# Case Study: A Helical Minibinder Against a Secreted Protein from Nonomuraea

The target is a secreted protein from Nonomuraea.

Target sequence: MKLRHFAAASAAIALALVTASATPASAGSSTCWLNGDATCTSGSVPATKGYIIAKLAGDVKGTVWDTINNVSVGSFSCDRTTRPCVKTISGLTHRYKIIVKADWDNIWNNGWGSVQDA

Starting binder sequence: DLAAAQANFSPAELKEMKDYMKKNAGPAIAKKEKGKKLSPKDKSVLETLIDFMKANPGSEFAEELAEFEEVLKQ

In silico complex, binder last:
Amino acid sequence: MKLRHFAAASAAIALALVTASATPASAGSSTCWLNGDATCTSGSVPATKGYIIAKLAGDVKGTVWDTINNVSVGSFSCDRTTRPCVKTISGLTHRYKIIVKADWDNIWNNGWGSVQDA
Amino acid sequence: DLAAAQANFSPAELKEMKDYMKKNAGPAIAKKEKGKKLSPKDKSVLETLIDFMKANPGSEFAEELAEFEEVLKQ
């Protein structure tokens, strides 16, 4: 039973709920995948706790955008030696998305980026 | 912060992720089953999927993570 069956019904048995930690209310997240395109844009999430966790992997650059004021609140690059890359951006009160661009030498245009309301 | 990495994926997001994994990891898995070497592209795809699962602990990807890491060893 190799990987070709890994998505089968085994998940049904492991559904035993685990109480979420006493974290603040469940935060949304949005991920965009480079799937052969040189750029992708995520949906937006609110910064309900005053910060956004941004994540990247691949040879990519990510820019986190304030969708209310239409400005960048931060950008960062990720490469093979530092992946996955995680950055917390504080002092935020609006809704934010991430725009992910493959670096020019990312010849397969693969990778991803996400924003998470922590 | 113990909750910093926790992610809550909607059913639609989970489906998108699983579809992406099936589409992009399939060639590497097939090569592993046949004893063939992975291409640089195959390795790059697996590495990005492994990175995603490691960046989102507490998700339902533990079995997939272990399997993809095994495929990448070859």
């Amino acid at each position: 039973m190799k990987l070709r069956h890994f998505a089968a019904a085994s998940a049904a048995i492991a559904l035993a709920l685990v109480t979420a930690s006493a974290t603040p209310a469940s935060a949304g997240s949005s991920t965009c995948w480079l799937n052969g395109d040189a750029t992708c844009t995520s949906g937006s999430v609110p910064a309900t706790k005053g910060y956004i966790i941004a994540k990247l992997a691949g040879d990519v650059k990510g820019t986190v955008w304030d969708t209310i004021n239409n400005v960048s609140v931060g950008s960062f690059s990720c490469d093979r030696t530092t992946r996955p890359c995680v950055k917390t951006i504080s002092g935020l009160t609006h809704r934010y998305k991430i725009i992910v661009k493959a670096d020019w030498d990312n010849i397969w245009n693969n990778g991803w980026g996400s924003v998470q309301d922590a | 912060d113990l909750a910093a990495a926790q992610a809550n994926f909607s059913p639609a997001e989970l489906k998108e992720m699983k579809d992406y994994m099936k589409k992009n990891a399939g060639p590497a898995i097939a090569k592993k089953e046949k004893g063939k070497k992975l291409s640089p592209k195959d390795k790059s795809v697996l590495e990005t999927l492994i990175d995603f699962m490691k960046a989102n602990p507490g998700s339902e990807f533990a079995e997939e993570l272990a399997e993809f890491e095994e495929v990448l060893k070859q």

Every structure and outcome below is computed, not measured: each reported effect rests on how a structure prediction model rates the interface.

## 1. A7S/F52E

Two replacements are made in the starting design, which serves as the first parent sequence. Binder Ala7, in the N-terminal loop, has no steady contact with the target. Binder Phe52, on helix 2, packs against target Thr31, Trp33 and Trp112.

The predicted effect of A7S/F52E on binding, judged against the parent sequence, is a large reduction, and the parent is kept. The model no longer places the binder with confidence, so no new contacts can be read for Ser7 or Glu52. A likely reason is that glutamate brings a negative charge, and no ring, to a site lined by two tryptophans, though the pairing leaves the share of A7S open.

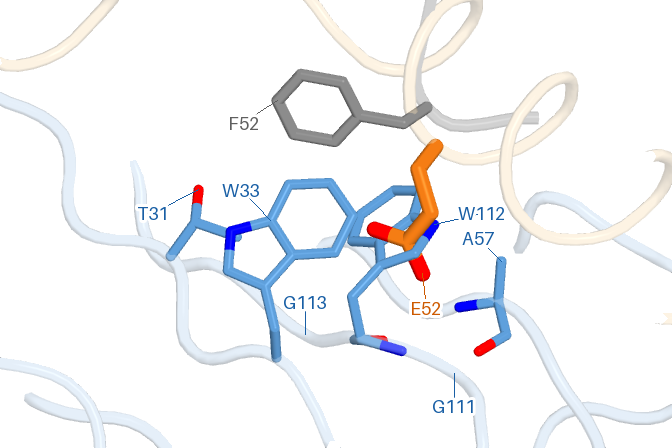
F52E near target Trp33 and Trp112, with the old side chain in gray, the new one in orange and the target's residues in blue. Here and below, any dashes link polar atoms that lie close in one sampled model; the description keeps to bonds found in a majority of the models.

## 2. D1F/A7S

This design replaces Asp1 and Ala7, both in the binder's N-terminal loop. Neither touches the target steadily in the parent sequence.

With D1F/A7S, the binder is predicted to rank below the parent sequence, which stands unchanged. Phe1 and Ser7 also lack steady contacts. The pose shifts, and binder Asn56 gains a hydrogen bond to target Gln116. The contacts do not explain the decline.

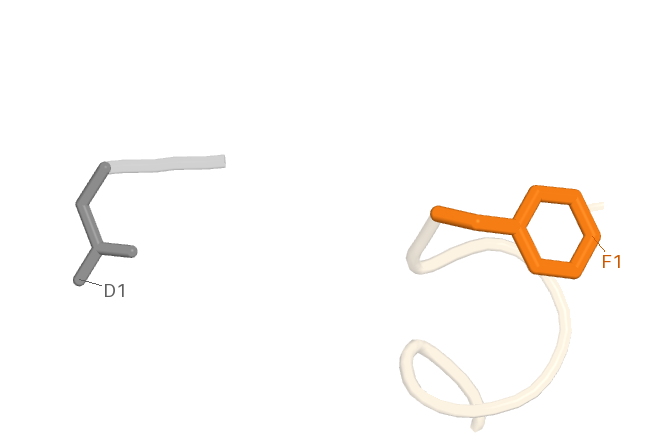
D1F at the binder's N-terminus, where no target residue is close enough to be drawn.

## 3. Q6M/Y20R

Gln6 lies in the N-terminal loop without a steady target contact. Tyr20, on helix 1, packs on target Trp33 and Asn35, and its side chain hydrogen-bonds to the backbone of target Leu34. Methionine replaces the first and arginine the second.

Relative to the parent sequence, Q6M/Y20R makes the binder a far poorer predicted partner for the target, and neither replacement is carried forward. The model finds no dependable placement from which to read new contacts. Losing tyrosine's aromatic ring beside Trp33 is a plausible cause, but Q6M changes at the same time.

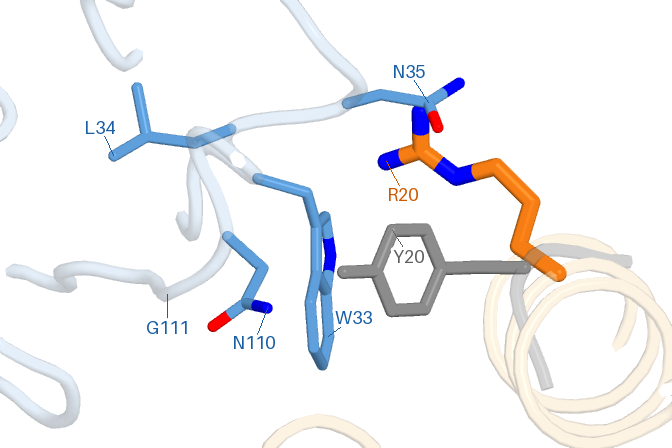
Y20R beside target Trp33, Leu34 and Asn35.

## 4. E63I/E64R

Glu63 and Glu64 are neighbors on helix 3 of the binder, and neither has a steady contact with the target. One becomes isoleucine, the other arginine.

If the parent sequence undergoes E63I/E64R, its complex with the target is expected to form less readily, so both glutamates stay. Arg64 now packs on target Phe6, while Ile63 touches nothing steadily. In the shifted pose, binder Glu13 gains a side-chain hydrogen bond to the backbone of target Thr31, and binder Asn24 gains one to target Asn35. These gains do not account for the poorer result.

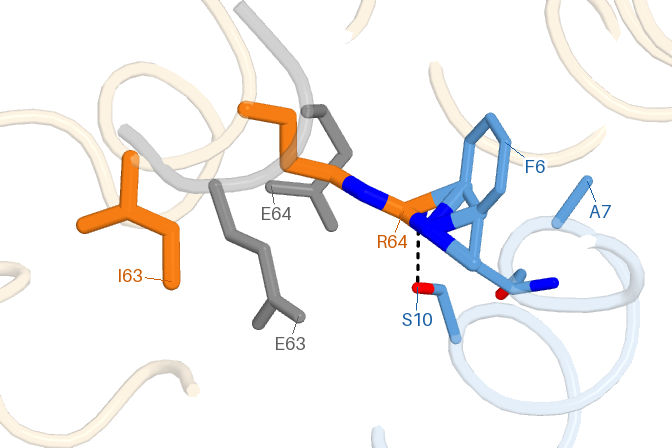
E63I/E64R near target Phe6, Ala7 and Ser10.

## 5. E13D

This single replacement shortens an acidic side chain on helix 1. In the parent sequence, Glu13 makes only loose contact with target Ser29, Ser30 and Thr31.

Binding to the target under E13D is predicted to be improved, and Asp13 enters the parent sequence. Asp13 packs on and hydrogen-bonds to Ser30, and its side chain also hydrogen-bonds to the backbone of Thr31. The pose shifts: the backbone of binder Asn8 bonds to Ser29, while binder Glu16 packs on target Cys32 and reaches the backbone of Trp33. The bond from binder Asn56 to target Lys55 is lost. The shorter acid probably suits this polar strand better.

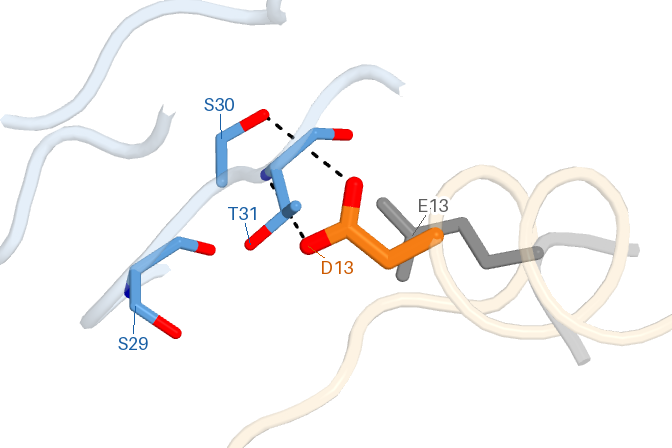
E13D facing target Ser29, Ser30 and Thr31.

## 6. A55Q/E67D

Ala55, near the end of helix 2, packs on target Pro84 and Trp112, and its backbone hydrogen-bonds to target Lys55. Glu67, on helix 3, packs on target Phe6. The replacements are a larger amide and a shorter acid.

For the A55Q/E67D variant, binding to the target probably deteriorates, and the parent sequence is retained. Gln55 still packs on Pro84 and Trp112 but loses the backbone hydrogen bond, and Asp67 no longer reaches Phe6. The bulk of glutamine may disturb the close approach that alanine allows, although E67D could contribute.

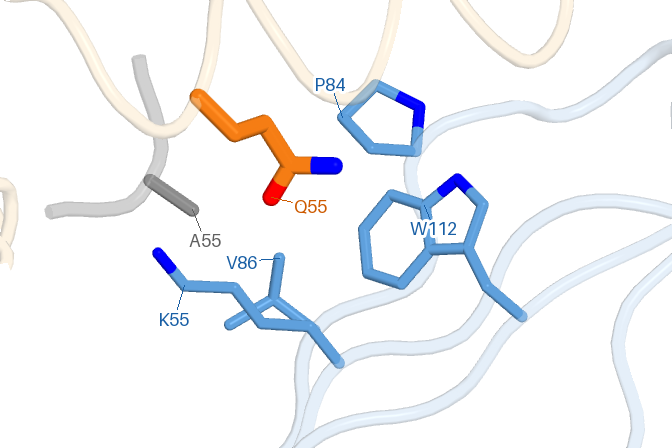
A55Q beside target Lys55, Pro84 and Trp112.

## 7. K32Y/L49I

Lys32, on helix 1, has no steady target contact. Leu49, on helix 2, packs on target Trp33. Tyrosine replaces the lysine, and isoleucine the leucine.

The predicted effect of K32Y/L49I on binding, judged against the parent sequence, is an improvement, and both replacements are carried forward. Tyr32 packs on target Phe6, while Ile49 keeps only a loose contact with Trp33. The pose shifts: binder Ala7 now packs on Gln116, Phe9 packs on Trp112, and Asp13 adds a hydrogen bond to Ser29. The earlier contacts of Asn8 and Glu16 disappear. Tyrosine offers Phe6 an aromatic surface that lysine lacks, which may help, but the two changes cannot be separated.

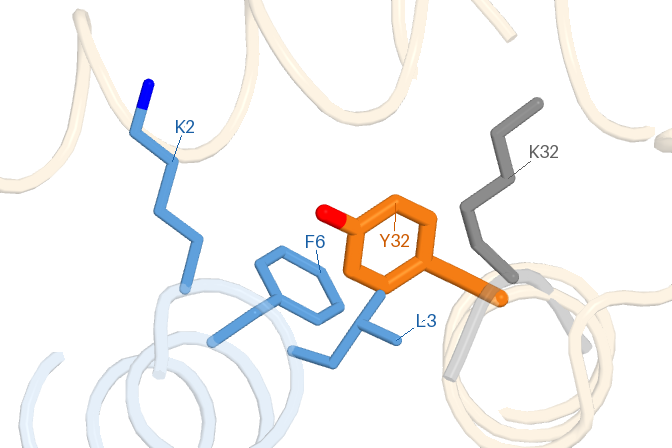
K32Y near target Lys2, Leu3 and Phe6.

## 8. K41R/S44N

Both positions lie on helix 2. Lys41 packs on target Trp108, and Ser44 hydrogen-bonds to target Asn110. Arginine and asparagine take their places.

With K41R/S44N, the binder is predicted to rank alongside the parent sequence, which is left as it was. Arg41 still packs on Trp108. Asn44 keeps the bond to Asn110 and also packs on Trp108, while binder Thr48 loses its packing on Asn110. The likely reason for so little change is that each replacement preserves the character of the original: long and positive in one case, small and polar in the other.

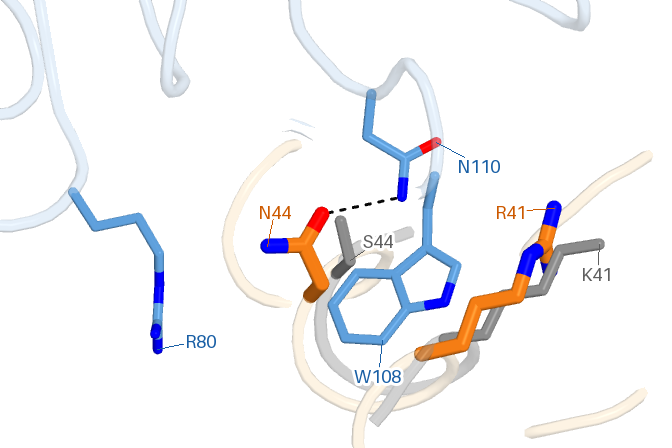
K41R/S44N near target Arg80, Trp108 and Asn110.

## 9. T48D

Thr48, on helix 2, packs on target Asn110, and its backbone hydrogen-bonds to target Trp112. Aspartate replaces it, alone.

Relative to the parent sequence, T48D makes the binder a roughly equivalent predicted partner, and Thr48 remains. Asp48 forms a salt bridge with target Arg80, and its side chain hydrogen-bonds to Asn110 and to the backbone of Gly111; the backbone bond to Trp112 survives. Elsewhere, binder Asn8 and Phe9 move to Ser29 and Ser44 bonds to Arg80, but Ala7 leaves Gln116, Phe9 leaves Trp112 and Asp13 loses its bond to Ser29. These losses may offset the favorable pairing of opposite charges.

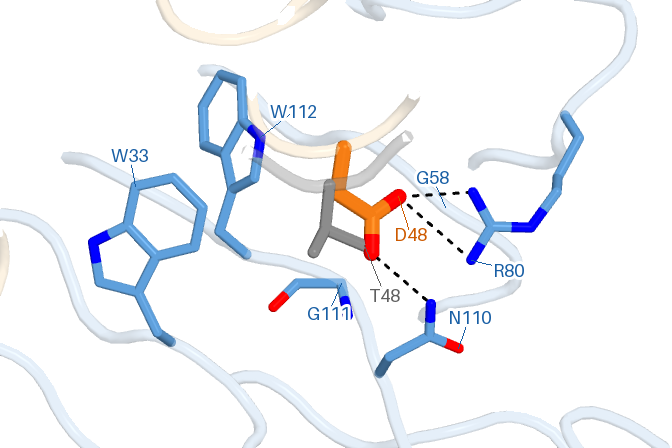
T48D facing target Arg80, Asn110, Gly111 and Trp112.

## 10. A3V/V71I

Ala3, in the N-terminal loop, sits loosely near target Ile53. Val71, on helix 3, packs on target Phe6. Both replacements add a little hydrophobic bulk.

If the parent sequence undergoes A3V/V71I, its complex with the target is expected to form about as readily, and the replacements are not adopted. Neither Val3 nor Ile71 holds a steady target contact in the shifted pose. The contacts given up were few and hydrophobic, so their loss perhaps costs little.

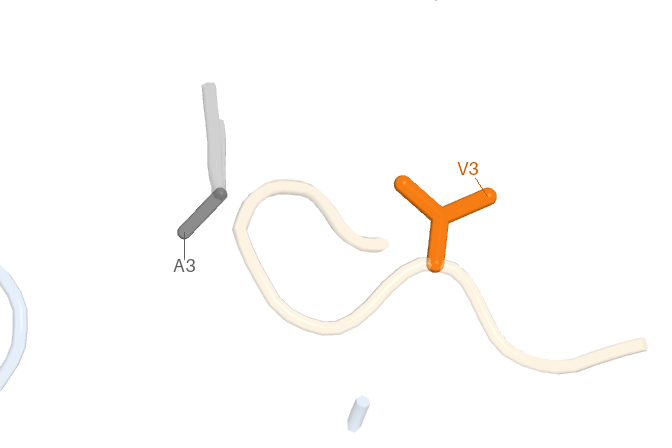
A3V in the binder's N-terminal loop, with no target residue close enough to be drawn.

## 11. A4V/M17E

Ala4, in the N-terminal loop, packs on target Ile53. Met17, on helix 1, packs on target Trp33. Valine replaces the alanine, and glutamate the methionine.

Binding to the target under A4V/M17E is predicted to be severely impaired, and the parent sequence is kept. Glu17 hydrogen-bonds to Thr31 and Trp33, but Val4 has no steady contact. Binder Ile49 now packs on Trp33 and Asn56 bonds to Lys55, while Ala7, Phe9 and Asp13 lose their contacts with Gln116, Trp112 and Ser29. Putting a charge in place of a hydrophobic side chain against Trp33 is a reasonable suspect, even with hydrogen bonds gained, but A4V may also matter.

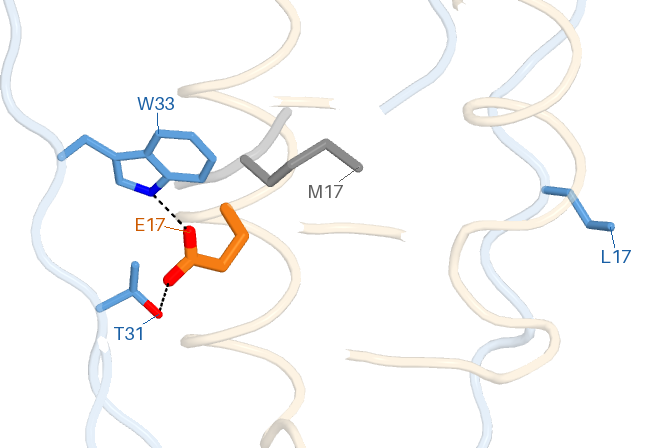
M17E near target Leu17, Thr31 and Trp33.

## 12. Y20N/N24Y

These two helix 1 residues exchange identities. Tyr20 packs on target Trp33 and Asn35 and hydrogen-bonds to target Asn110; Asn24 hydrogen-bonds to Asn35.

For the Y20N/N24Y variant, predicted binding to the target deteriorates sharply, and the original arrangement stays. Tyr24 does pack on Trp33 and Asn35, but Asn20 touches nothing steadily. Ile49 gains packing on Trp33, while Ala7 leaves Gln116, Phe9 leaves Trp112 and Asp13 no longer packs on Ser30. The aromatic ring apparently cannot serve equally well from position 24.

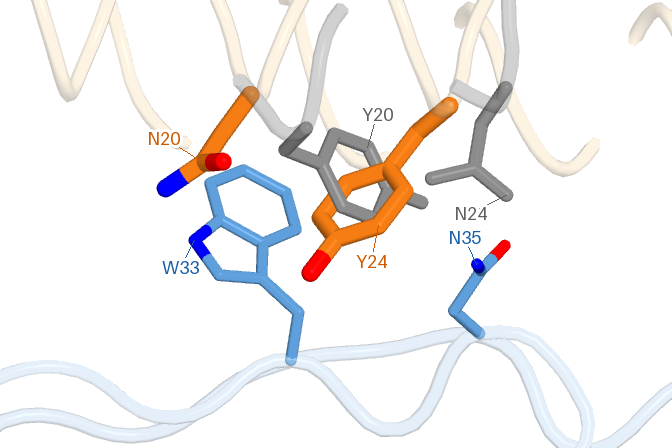
Y20N/N24Y beside target Trp33 and Asn35.

## 13. D13L/F61Y

Asp13, on helix 1, packs on target Ser29, Ser30 and Thr31 and hydrogen-bonds to Ser29 and Thr31, including the backbone of Thr31. Phe61, in a loop, packs on target Leu17. Leucine and tyrosine replace them.

The predicted effect of D13L/F61Y on binding, judged against the parent sequence, is a large reduction, so neither is adopted. Leu13 has only loose contact with Ser29, Thr31 and Gln116, and Tyr61 has none that is steady. Binder Glu16 now packs on Thr31 and bonds to its backbone, and Asn56 bonds to Lys55, but Ala7, Phe9 and Tyr20 lose contacts. Leucine's side chain cannot form hydrogen bonds, a probable handicap against this polar strand.

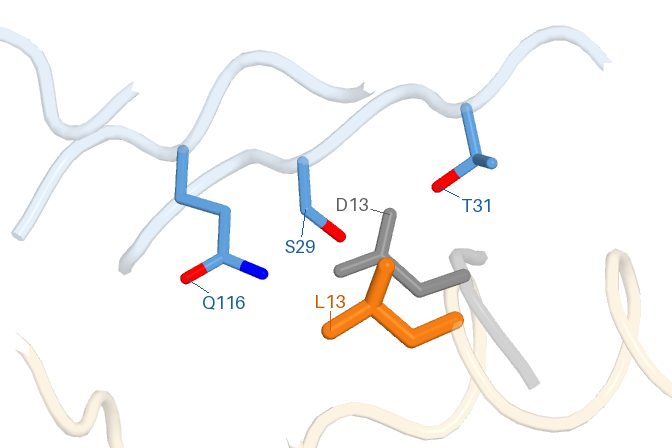
D13L near target Ser29, Thr31 and Gln116.

## 14. D13H/E16I

Asp13 is replaced again, this time by histidine, with the same polar contacts at stake. Glu16, one turn further along helix 1, sits loosely near target Thr31, Cys32 and Trp33 and becomes isoleucine.

With D13H/E16I, the binder is predicted to rank far below the parent sequence, which is unchanged. His13 packs on and hydrogen-bonds to Ser30 but loses the bonds to Ser29 and Thr31; Ile16 has no steady contact. Ala7, Phe9 and Lys18 also lose target contacts. Histidine can hydrogen-bond but lacks aspartate's compact negative group, which may be part of the cause.

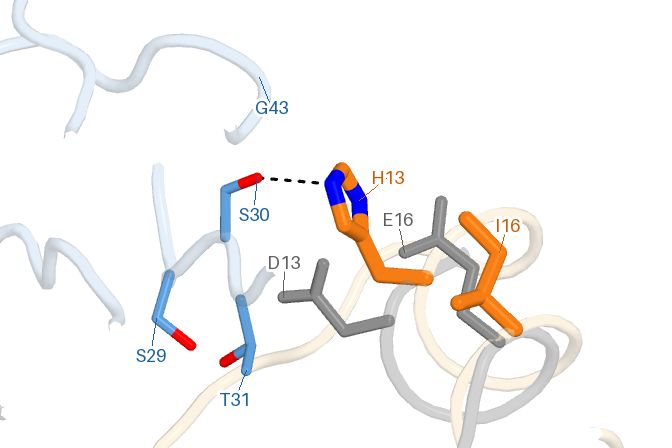
D13H/E16I near target Ser29, Ser30, Thr31 and Gly43.

## 15. A4Y/F52H

Ala4 packs on target Ile53, and Phe52 packs on target Trp33 and Trp112. Here tyrosine enters the N-terminal loop and histidine enters helix 2.

Relative to the parent sequence, A4Y/F52H makes the binder a better predicted partner for the target, and both replacements are carried forward. Tyr4 packs on Pro84. His52 packs on Thr31, Trp33 and Trp112 and hydrogen-bonds to Thr31. The loop also resettles: Asn8 pairs backbone to backbone with Ser29, and Phe9 packs on Ser29 and Ser30, while Ala7 and Phe9 leave Gln116 and Trp112 and Asp13 loses its bond to Ser29. Histidine plausibly suits position 52 because it stays aromatic while adding polarity, though A4Y may share the credit.

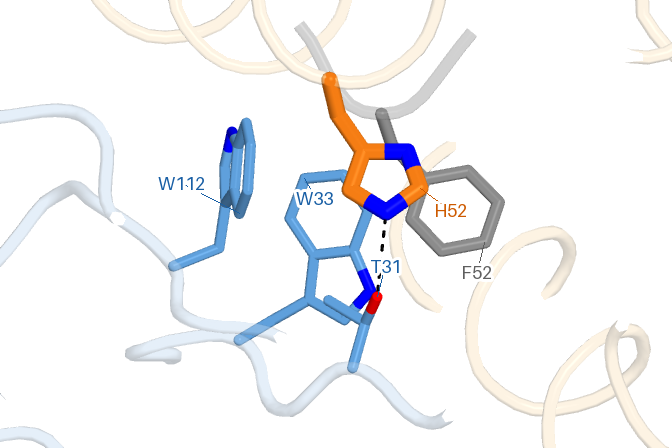
F52H among target Thr31, Trp33 and Trp112.

## 16. E16K/A30Q

Both residues are on helix 1. Glu16 packs on target Trp33, and Ala30 lies loosely near target Ala7. Lysine reverses the charge at the first position; glutamine lengthens the second.

If the parent sequence undergoes E16K/A30Q, its complex with the target is expected to form about as readily, and the parent is retained. Lys16 and Gln30 have no steady contacts, and binder Met21 loses its packing on Phe6. The contacts do not show why these losses carry no clear penalty.

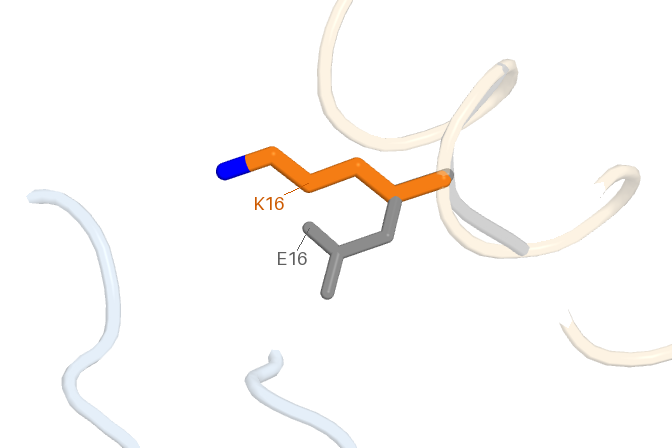
E16K on helix 1, with no target residue close enough to be drawn.

## 17. E47Q/T48D

T48D returns, now in a changed parent sequence and with a partner. Glu47, on helix 2, sits loosely near target Arg80. Thr48 packs on target Trp33 and Gly111, and its backbone hydrogen-bonds to Trp112.

Binding to the target under E47Q/T48D is predicted to be improved, and both replacements join the parent sequence. Gln47 packs on target Arg83. Asp48 forms a salt bridge with Arg80, and its side chain bonds to Asn110 and the backbone of Gly111, with its own backbone bond to Trp112 intact. Binder Val45 also packs on Asn110. Opposite charges at Asp48 and Arg80 may help, but T48D alone was neutral in the earlier parent, so E47Q or the new background may matter.

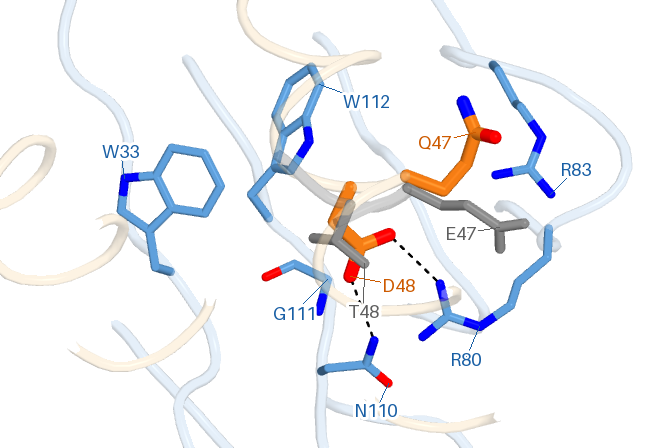
E47Q/T48D near target Arg80, Arg83, Asn110 and Gly111.

## 18. K23Q

Lys23, on helix 1, makes loose contact with target Asn35. A neutral glutamine replaces it.

For the K23Q variant, predicted binding to the target persists essentially unchanged, and Lys23 stays. Gln23 does hydrogen-bond to Asn35. One more polar contact here seems to add little, perhaps because binder Tyr20 and Asn24 already engage Asn35.

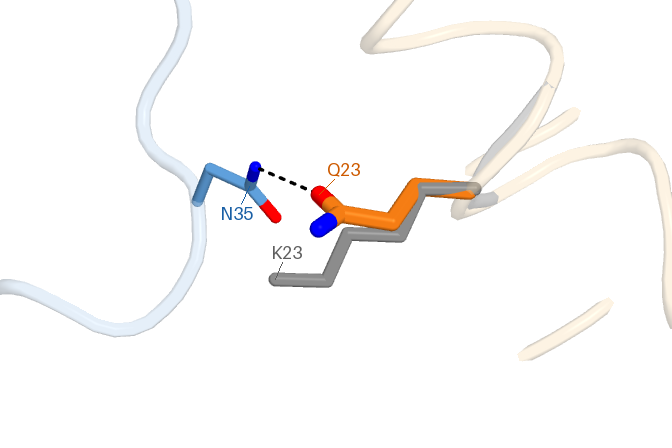
K23Q beside target Asn35.

## 19. D48V

The aspartate at position 48 is now replaced by valine. It holds the salt bridge to target Arg80, side-chain bonds to Asn110 and the backbone of Gly111, and a backbone bond to Trp112.

The predicted effect of D48V on binding, judged against the parent sequence, is neutral, so Asp48 is kept. Val48 packs on Gly111 and retains the backbone bond to Trp112, but the polar side-chain contacts vanish. Binder Lys23 gains a bond to Asn35, and Val45 loses its packing on Asn110. Packing and the retained backbone bond may compensate for the lost charge pairing.

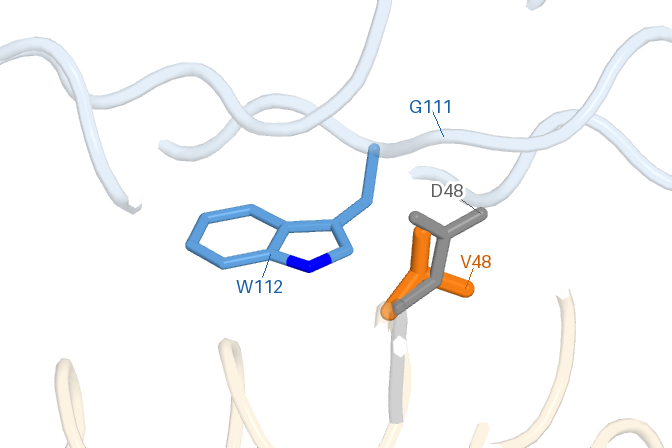
D48V near target Gly111 and Trp112.

## The final design

The best design overall is the parent sequence that emerges from E47Q/T48D. It carries E13D, K32Y, L49I, A4Y, F52H, E47Q and T48D, and is predicted to be a far better binder than the starting design, with a confidently modelled interface.

Final binder sequence: DLAYAQANFSPADLKEMKDYMKKNAGPAIAKYEKGKKLSPKDKSVLQDIIDHMKANPGSEFAEELAEFEEVLKQ

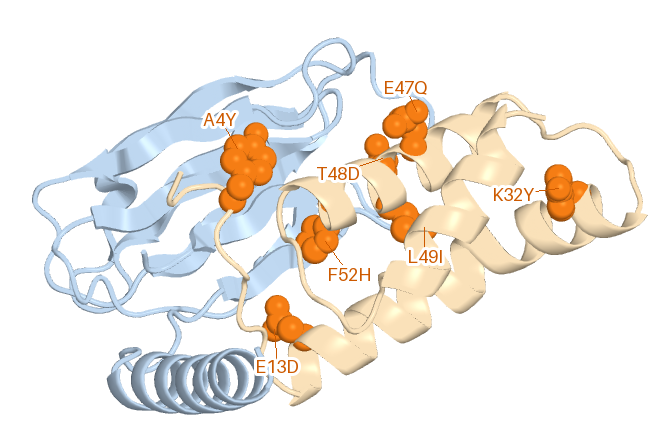
The whole final complex, with the target in pale blue, the binder in pale orange and the side chains that differ from the start shown as orange spheres.

## What this target wants from a binder

The predictions favor a binder that meets the target's tryptophans with aromatic and hydrophobic side chains and its serine-rich strand with a short acid. At position 52, an aromatic residue suits the pocket formed by Thr31, Trp33 and Trp112: phenylalanine serves, histidine does better alongside A4Y, and glutamate fares badly alongside A7S. Tyrosine is favored at position 20, where both arginine and asparagine accompany large predicted losses. Methionine at 17 looks preferable to glutamate, with the caution that A4V was changed too.

Position 13 calls for aspartate. The gain over glutamate is isolated; the failures of leucine and histidine come with other changes, but point the same way. At position 55, small alanine is the safer choice beside Pro84 and Trp112.

Other positions are more forgiving. Threonine, aspartate and valine at 48 are predicted to perform alike when exchanged singly, so its salt bridge to Arg80 is an option, not a requirement. Lys41 and Ser44 tolerate similar side chains near Trp108 and Asn110, and Lys23 can become glutamine.

What to avoid, then, is charge in place of a hydrophobic or aromatic residue at Trp33, and loss of the acid facing Ser29 to Thr31. Counting contacts is also a poor guide: several designs gain hydrogen bonds without any predicted benefit.